Minibinder variants against ribosomal protein bS6

The starting design is an 83-residue, four-helix minibinder that lies across the β-strands of small ribosomal subunit protein bS6 from Elusimicrobium minutum. Every structure and outcome here is a computed prediction, with nothing measured at the bench.

Target sequence: MRTYETVTILKPQLSDNEVAEFLNSAKEFITKAGGEIVSEEKLGRRRFTHEIDHVRDGFYVYLKFRALPAFVKSWDEMAKLNEQILRSIVMLSIEIKAKAQTVK

Starting binder sequence: QNFAGKSFDEVFEEFKKLLISEKGISKNSPEFKGFEKYVERLKKDPPKDSLLYEYIKKGKKVKSDEEANILFKILYLEFFLLQ

The two are predicted to dock like this:
Amino acid sequence: MRTYETVTILKPQLSDNEVAEFLNSAKEFITKAGGEIVSEEKLGRRRFTHEIDHVRDGFYVYLKFRALPAFVKSWDEMAKLNEQILRSIVMLSIEIKAKAQTVK
Amino acid sequence: QNFAGKSFDEVFEEFKKLLISEKGISKNSPEFKGFEKYVERLKKDPPKDSLLYEYIKKGKKVKSDEEANILFKILYLEFFLLQ
Repeated sequence: MRTYETVTILKPQLSDNEVAEFLNSAKEFITKAGGEIVSEEKLGRRRFTHEIDHVRDGFYVYLKFRALPAFVKSWDEMAKLNEQILRSIVMLSIEIKAKAQTVK
Repeated sequence: QNFAGKSFDEVFEEFKKLLISEKGISKNSPEFKGFEKYVERLKKDPPKDSLLYEYIKKGKKVKSDEEANILFKILYLEFFLLQ
């Protein structure tokens, strides 16, 4: 089990309820694969730094979770088939706090 | 100290170090140089409603290490997946 993070951009047309349904489904997808949810956040509707296919914004969601490494491929495959997702990235959690204090 | 209260520039400098040390990305690689140029462009003119605008133009400080990691993931996503 390793700790992963995803930032996923959903279509801007989704209602608040549809975003909540997406998050619930995503969490179930993770837990049914034997994973564990660490944290989640709705980062909100944000404008892109540049245009994508005439779309200028999207709804950003964040999940931090624990899962087997093989799950990352399953997430990527789900994301390709999910029409609500504009873009998604899953990567190993990179902790940037390790150098804020005394080194062991 | 941790990243609570740190500026975007401070967090980005640490993120660059982590990309090199943890991801094995050479600082001379086209990927790394491209990412640096991308972020410099954003610092000059971030889109008004973008997540990064608050940190770059409004001077929002990072509140925790977790928030810093989220900011890092958003930068990475926007550079590598929205291009």

Residues belong to the binder unless assigned to the target. Helix 4 supplies most of the interface: I70, F72, I74, Y76, L77 and L81 cover a largely hydrophobic surface made of target V7, I9, L43, Y62, I89, M91 and I94. Along the same helix, K73 forms a salt bridge with target E5, while E66 and E78 hydrogen-bond to target S39 and Y60, respectively. F3 and helix 1 meet the target loop carrying I94 and I96, and the stretch from helix 2 to helix 3 meets target R46, R47 and T49. This design is the first lead, and each variant is built on and compared with the current lead.

1. K23→Q + P30→T ranks level with the current lead and is not kept. In helix 1, glutamine preserves the lysine's contact with target I94, reaches target M91 and hydrogen-bonds to the backbone of target L92. Position 30, in helix 2, has no lasting contact either way. P47, D49 and L51 lose their contacts, which may offset the gains.

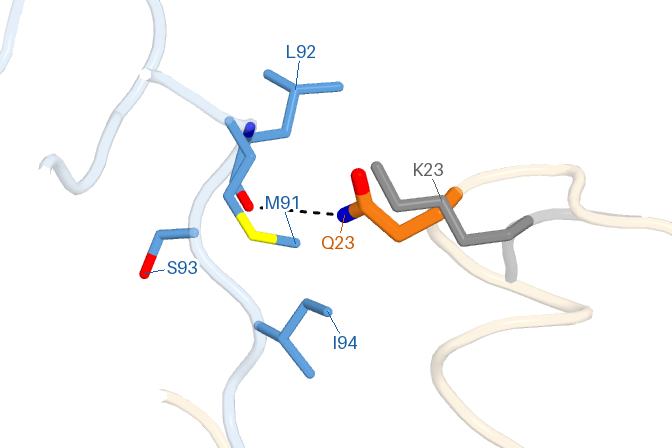
K23→Q beside target M91, L92, S93 and I94, with the old side chain gray, the new one orange and target residues blue. These views use one predicted model apiece and draw its polar contacts as dashes; the text goes by what most predictions agree on, which may be fewer bonds.

2. K23→L + D49→N + Y76→F is predicted to be tolerated, without displacing the lead. Position 23 moves from target I94 to M91. Loop residue 49 keeps its hydrogen bond to target R47, which uses only backbone atoms. F76 covers target I89 and M91 as the tyrosine does, suggesting that the hydroxyl is dispensable.

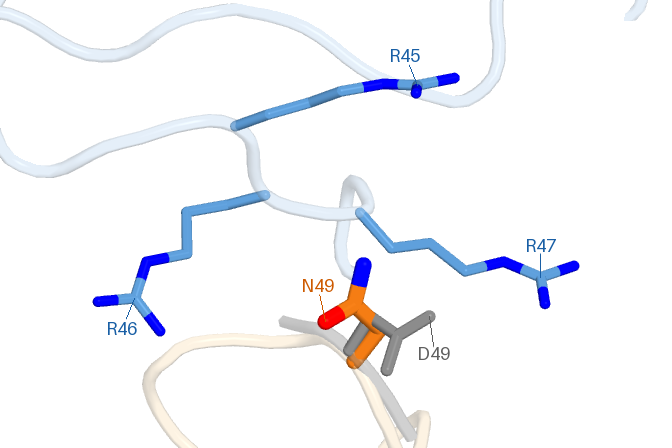
D49→N alongside target R45, R46 and R47.

3. E78→L ranks worse and is dropped. In the lead, this helix 4 glutamate hydrogen-bonds to target Y60, something a leucine side chain cannot do. The variant cannot be placed reliably on the target, so blaming the missing bond is an inference.

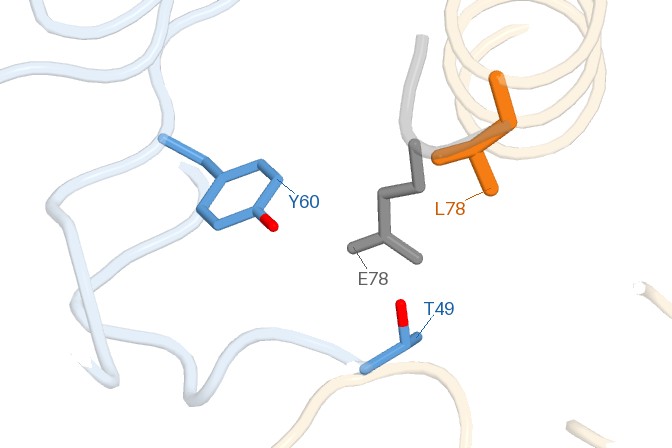
E78→L near target T49 and Y60, with the variant overlaid on the lead's pose.

4. L51→F is computed to be neutral, and the lead stands. The larger loop residue stays against target R46 and also reaches target L43, while K23 loses target I94. The ring evidently fits but brings no net benefit.

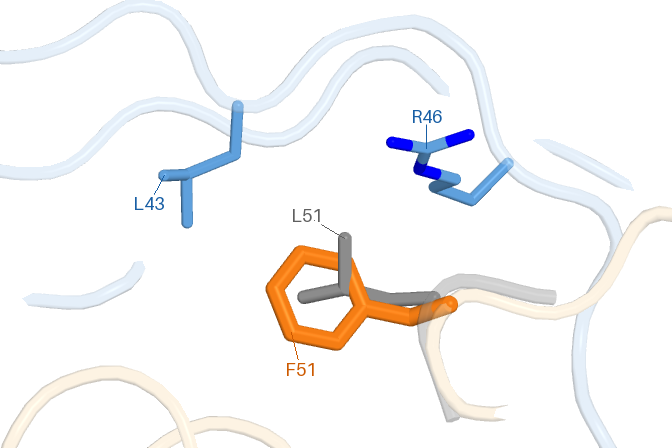
L51→F next to target L43 and R46.

5. L18→M + D49→P + E78→R is predicted to be severely damaging and is discarded. No dependable pose emerges. Methionine may alter helix 1 packing against target I94 and I96, proline constrains the loop that bonds to target R47, and arginine reverses the charge facing target Y60. This variant alone cannot apportion the damage.

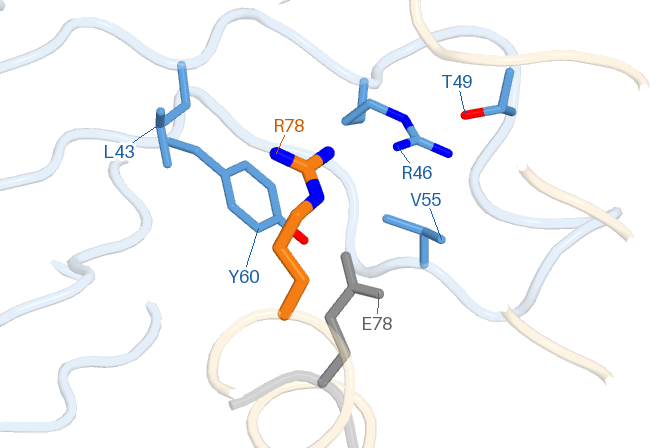
E78→R with target L43, R46, T49, V55 and Y60.

6. Q1→H leaves the ranking essentially unchanged and is not adopted. The first residue, previously without a stable partner, forms a backbone hydrogen bond with target K99. F15, N69 and L82 pick up contacts, but losses include the bond from D49 to target R47 and the salt bridge from E54 to target R46.

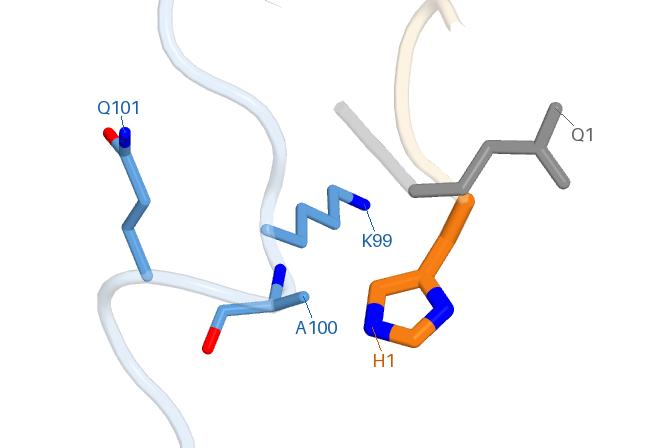
Q1→H by target K99, A100 and Q101.

7. E54→Q is predicted to be tolerated, leaving the lead in place. Removing this helix 3 charge ends the salt bridge with target R46, and glutamine finds no replacement. The binder shifts, bringing Y76 onto target I94 and L77 onto target M91 as D49, L51 and E66 lose contacts. The salt bridge appears expendable.

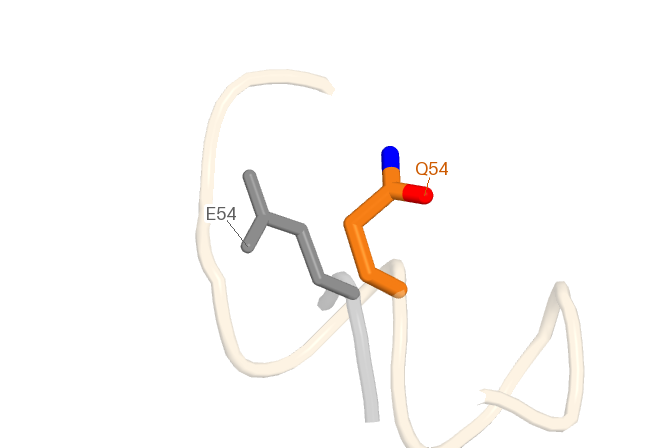
E54→Q, with the earlier binder overlaid on the new pose and no target residue close enough to show.

8. L18→G ranks about the same and is not kept. Leucine rests against target I94 and I96, whereas glycine only grazes I94. F3 gains target A98 and F15 gains target I96, so neighboring groups may compensate for the missing side chain.

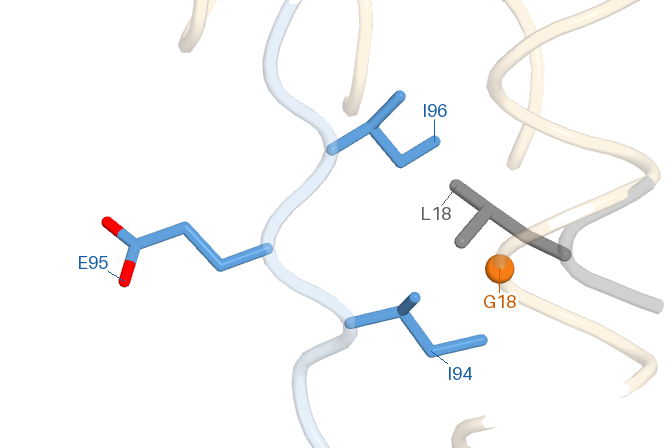
L18→G opposite target I94, E95 and I96.

9. V11→I is computed to make no appreciable difference, so valine stays. This helix 1 position only brushes target I96 in the lead, and isoleucine makes no persistent contact. The extra carbon seems to have little to work with at the interface.

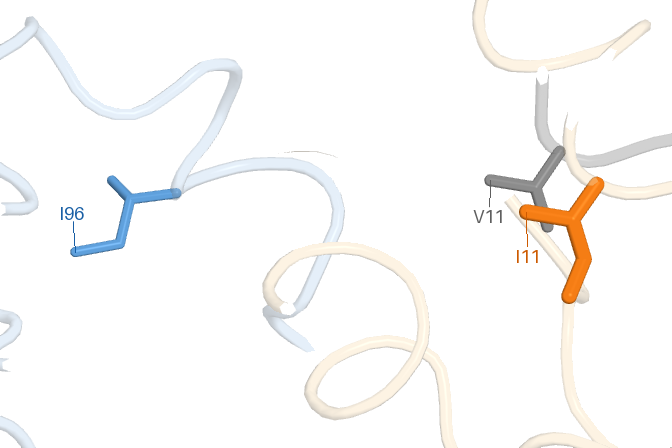
V11→I near target I96.

10. Q1→M + S50→E ranks alongside the current lead, which is retained. M1 skims target K97 and A98. Loop position 50 goes from a faint contact with target R47 to a salt bridge with target R46, a natural pairing for this basic patch. The pose shifts, however, and Y38, P47 and D49 lose contacts with target T49 and R47, possibly cancelling the benefit.

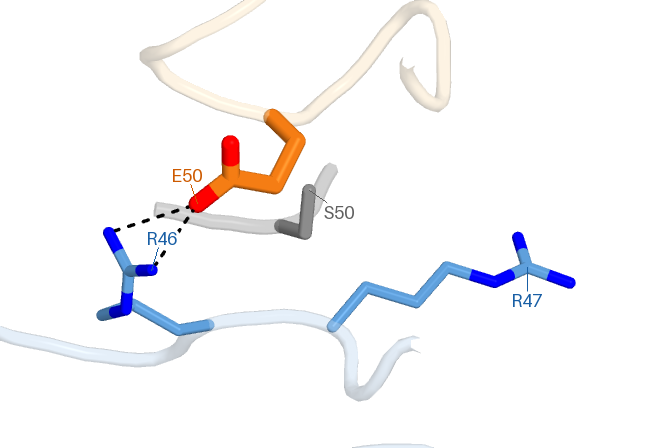
S50→E beside target R46 and R47.

11. E78→S is computed to be unfavorable and is set aside. The prediction gives no trustworthy pose. Serine can hydrogen-bond, but it is uncharged and probably too short to reach target Y60. Polarity alone does not seem to suffice here.

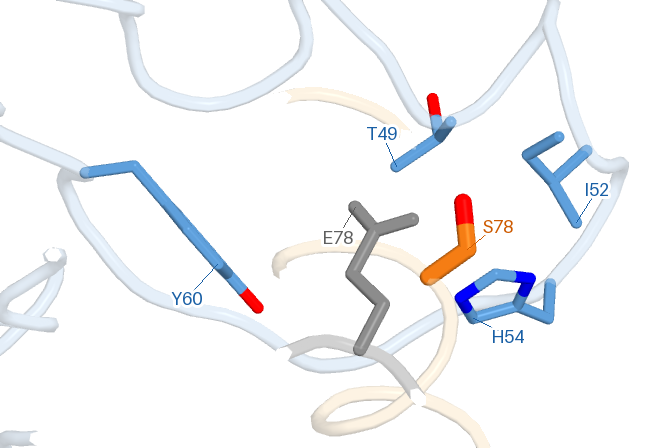
E78→S with target T49, I52, H54 and Y60.

12. N69→F is predicted to be tolerated but earns no place in the lead. This helix 4 asparagine lightly touches target E5, I94, E95 and I96, and phenylalanine settles onto I94. E66, L77 and E78 gain contacts, while F3, L18 and K23 lose some with target I94 and I96, in what looks like an even trade.

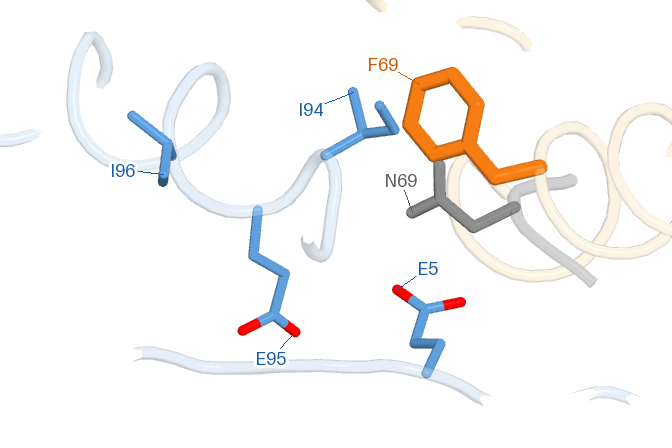
N69→F among target E5, I94, E95 and I96.

13. F3→Y + E78→D + L82→Q ranks no differently and is not carried forward. Y3 extends from target I96 to K97 and A98. Q82 gives up the leucine's packing against target I52 and R87 and hydrogen-bonds to target H50. D78, although shorter than glutamate, keeps the bond to target Y60, which suggests that the carboxylate is what this position needs.

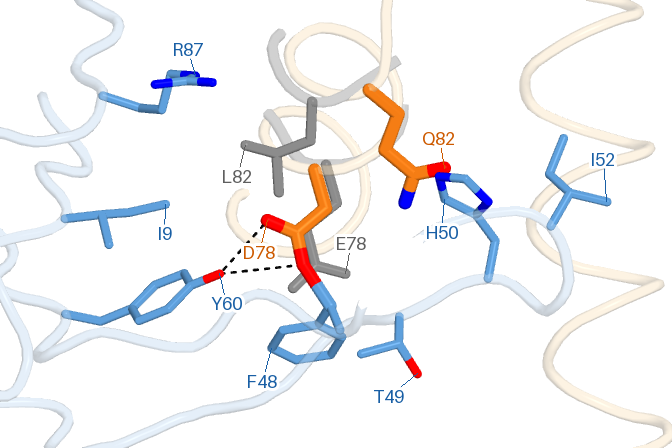
L82→Q and E78→D with target residues including H50, I52, Y60 and R87.

14. N69→M + K73→Q ranks better and becomes the current lead. Methionine turns the asparagine's glancing contacts into packing against target E5, M91 and I94. Q73 gives up the salt bridge with target E5, lies against target T6, V7, I89 and M91, and hydrogen-bonds to the backbone of target V7. A neutral amide may suit this mostly nonpolar strand surface better than a charge, though neither edit is tested alone. The binder also shifts: E66 pairs with target K64 and L82 reaches target F48, while F3, L18 and K23 lose contacts with target I94 and I96.

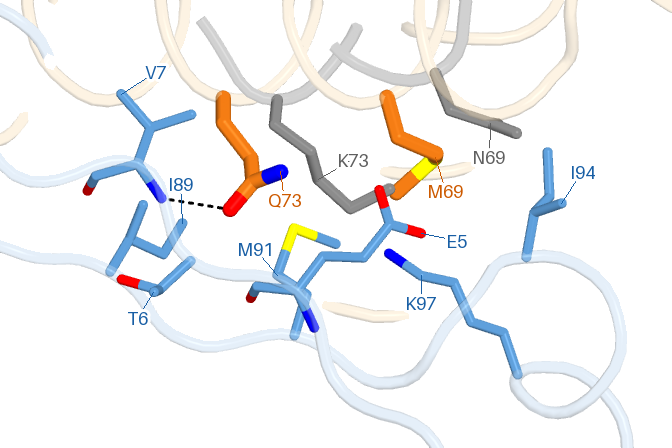
K73→Q and N69→M with target residues including E5, T6, V7, I89, M91 and I94.

15. D65→I + L77→F + L81→P ranks far worse and is rejected. All three edits lie in helix 4, and the variant has no reliable pose. In the lead, D65 touches target I94, L77 nestles among target V7, I9, R87, S88 and I89, and the L81 backbone hydrogen-bonds to target R87. Phenylalanine may crowd its site and proline may distort the helix end, but their effects cannot be separated from each other or from D65→I.

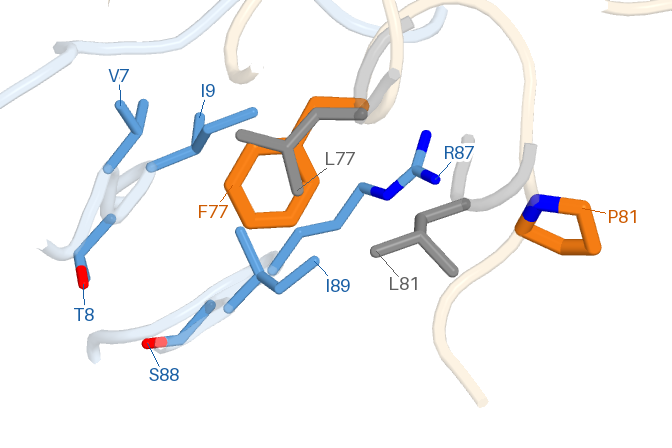
L77→F and L81→P by target V7, T8, I9, R87, S88 and I89.

16. Y38→W + L51→A + E66→Q is predicted to be advantageous, and all three edits enter the lead. In helix 2, W38 exchanges the tyrosine's hydrogen bond to target T49 for light contact with target T49 and H50. A51 still touches target R46. Q66 stays against target Y62 but loses the salt bridge with target K64, and Q73 gains contact with target E5. With polar bonds lost and little added, the contacts do not explain the improvement.

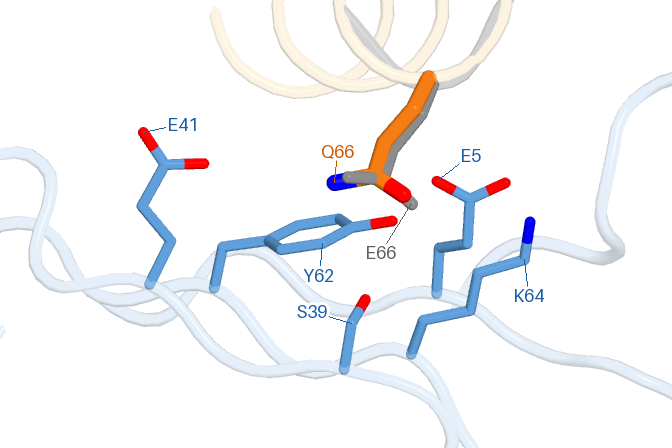
E66→Q near target E5, S39, E41, Y62 and K64.

17. E78→R is computed to be strongly unfavorable, so glutamate stays. In the current lead, E78 hydrogen-bonds to target Y60 and to both the side chain and backbone of target T49. The variant yields no credible pose, probably because the long, positive arginine cannot accept those bonds. This edit could therefore account for much of the damage in variant 5, although the background differs.

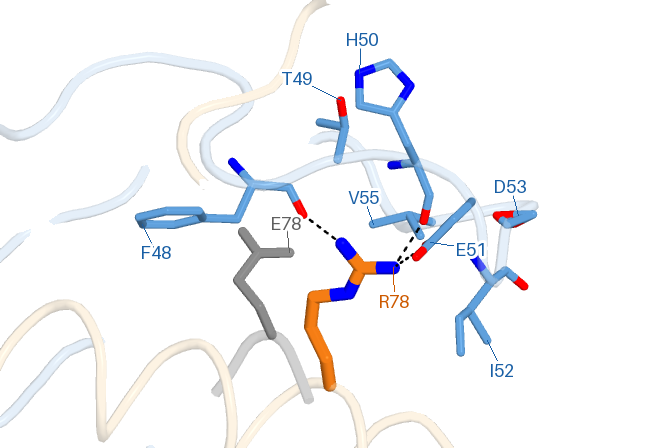
E78→R with target F48, T49, H50, E51, I52, D53 and V55.

18. F12→I ranks far better and is kept. Neither phenylalanine nor isoleucine at this helix 1 position has a steady contact with the target, so direct contacts offer no explanation. A change in the binder's internal packing is possible but remains conjecture.

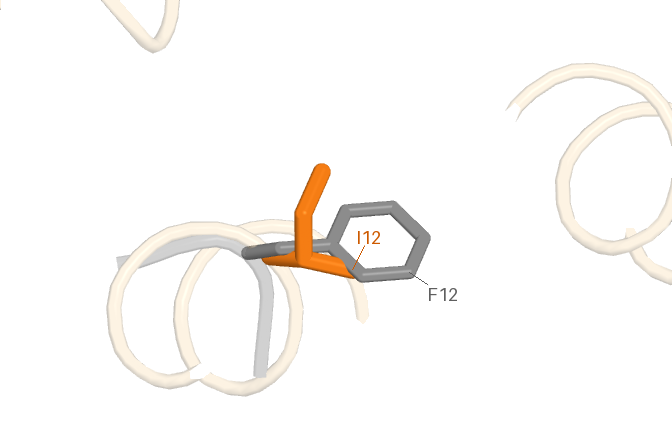
F12→I, with no target residue close enough to show.

The best design overall is variant 18, which carries F12→I + Y38→W + L51→A + E66→Q + N69→M + K73→Q. It ranks far better than the start, and its interface is predicted with confidence.

Final binder sequence: QNFAGKSFDEVIEEFKKLLISEKGISKNSPEFKGFEKWVERLKKDPPKDSALYEYIKKGKKVKSDQEAMILFQILYLEFFLLQ

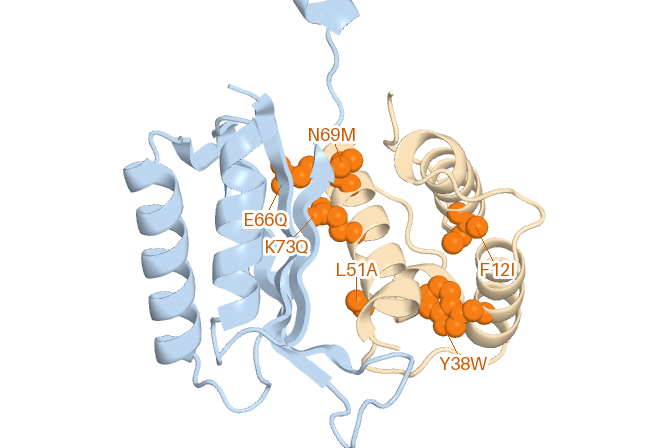
The final complex, with the target pale blue, the binder pale orange and the side chains that differ from the start as orange spheres.

Against this target, the predictions favor a helix that lays hydrophobic side chains across the strands, with polar groups placed to meet specific partners. The clearest preference is a carboxylate at binder position 78, facing target T49 and Y60. Glutamate serves, and aspartate is tolerated in the one combination tried. A flexible nonpolar M69 over target M91 and I94 is favored together with a neutral Q73, which in the final model bonds to the backbone of target T6 and V7. The hydrophobic contact comes from I70 on target L43 and Y62, F72 on target I94, I74 on target Y60, Y76 on target I89, L77 among target V7, I9 and I89, and L82 by target F48 and I52.

The edges are more permissive. W38, which in the final model lies against target T49 and H50 and hydrogen-bonds to the latter, is favored as a set with A51 and Q66. Variants that add or remove a salt bridge to target R46 rank about the same, as do those that alter helix 1 contacts with target I94 and I96. Positions outside the interface also deserve attention, since isoleucine is strongly preferred to phenylalanine at 12. The predictions argue against leucine, serine and especially arginine at 78, and against combining isoleucine at 65, an aromatic ring at 77 and proline at 81 in the main interface helix.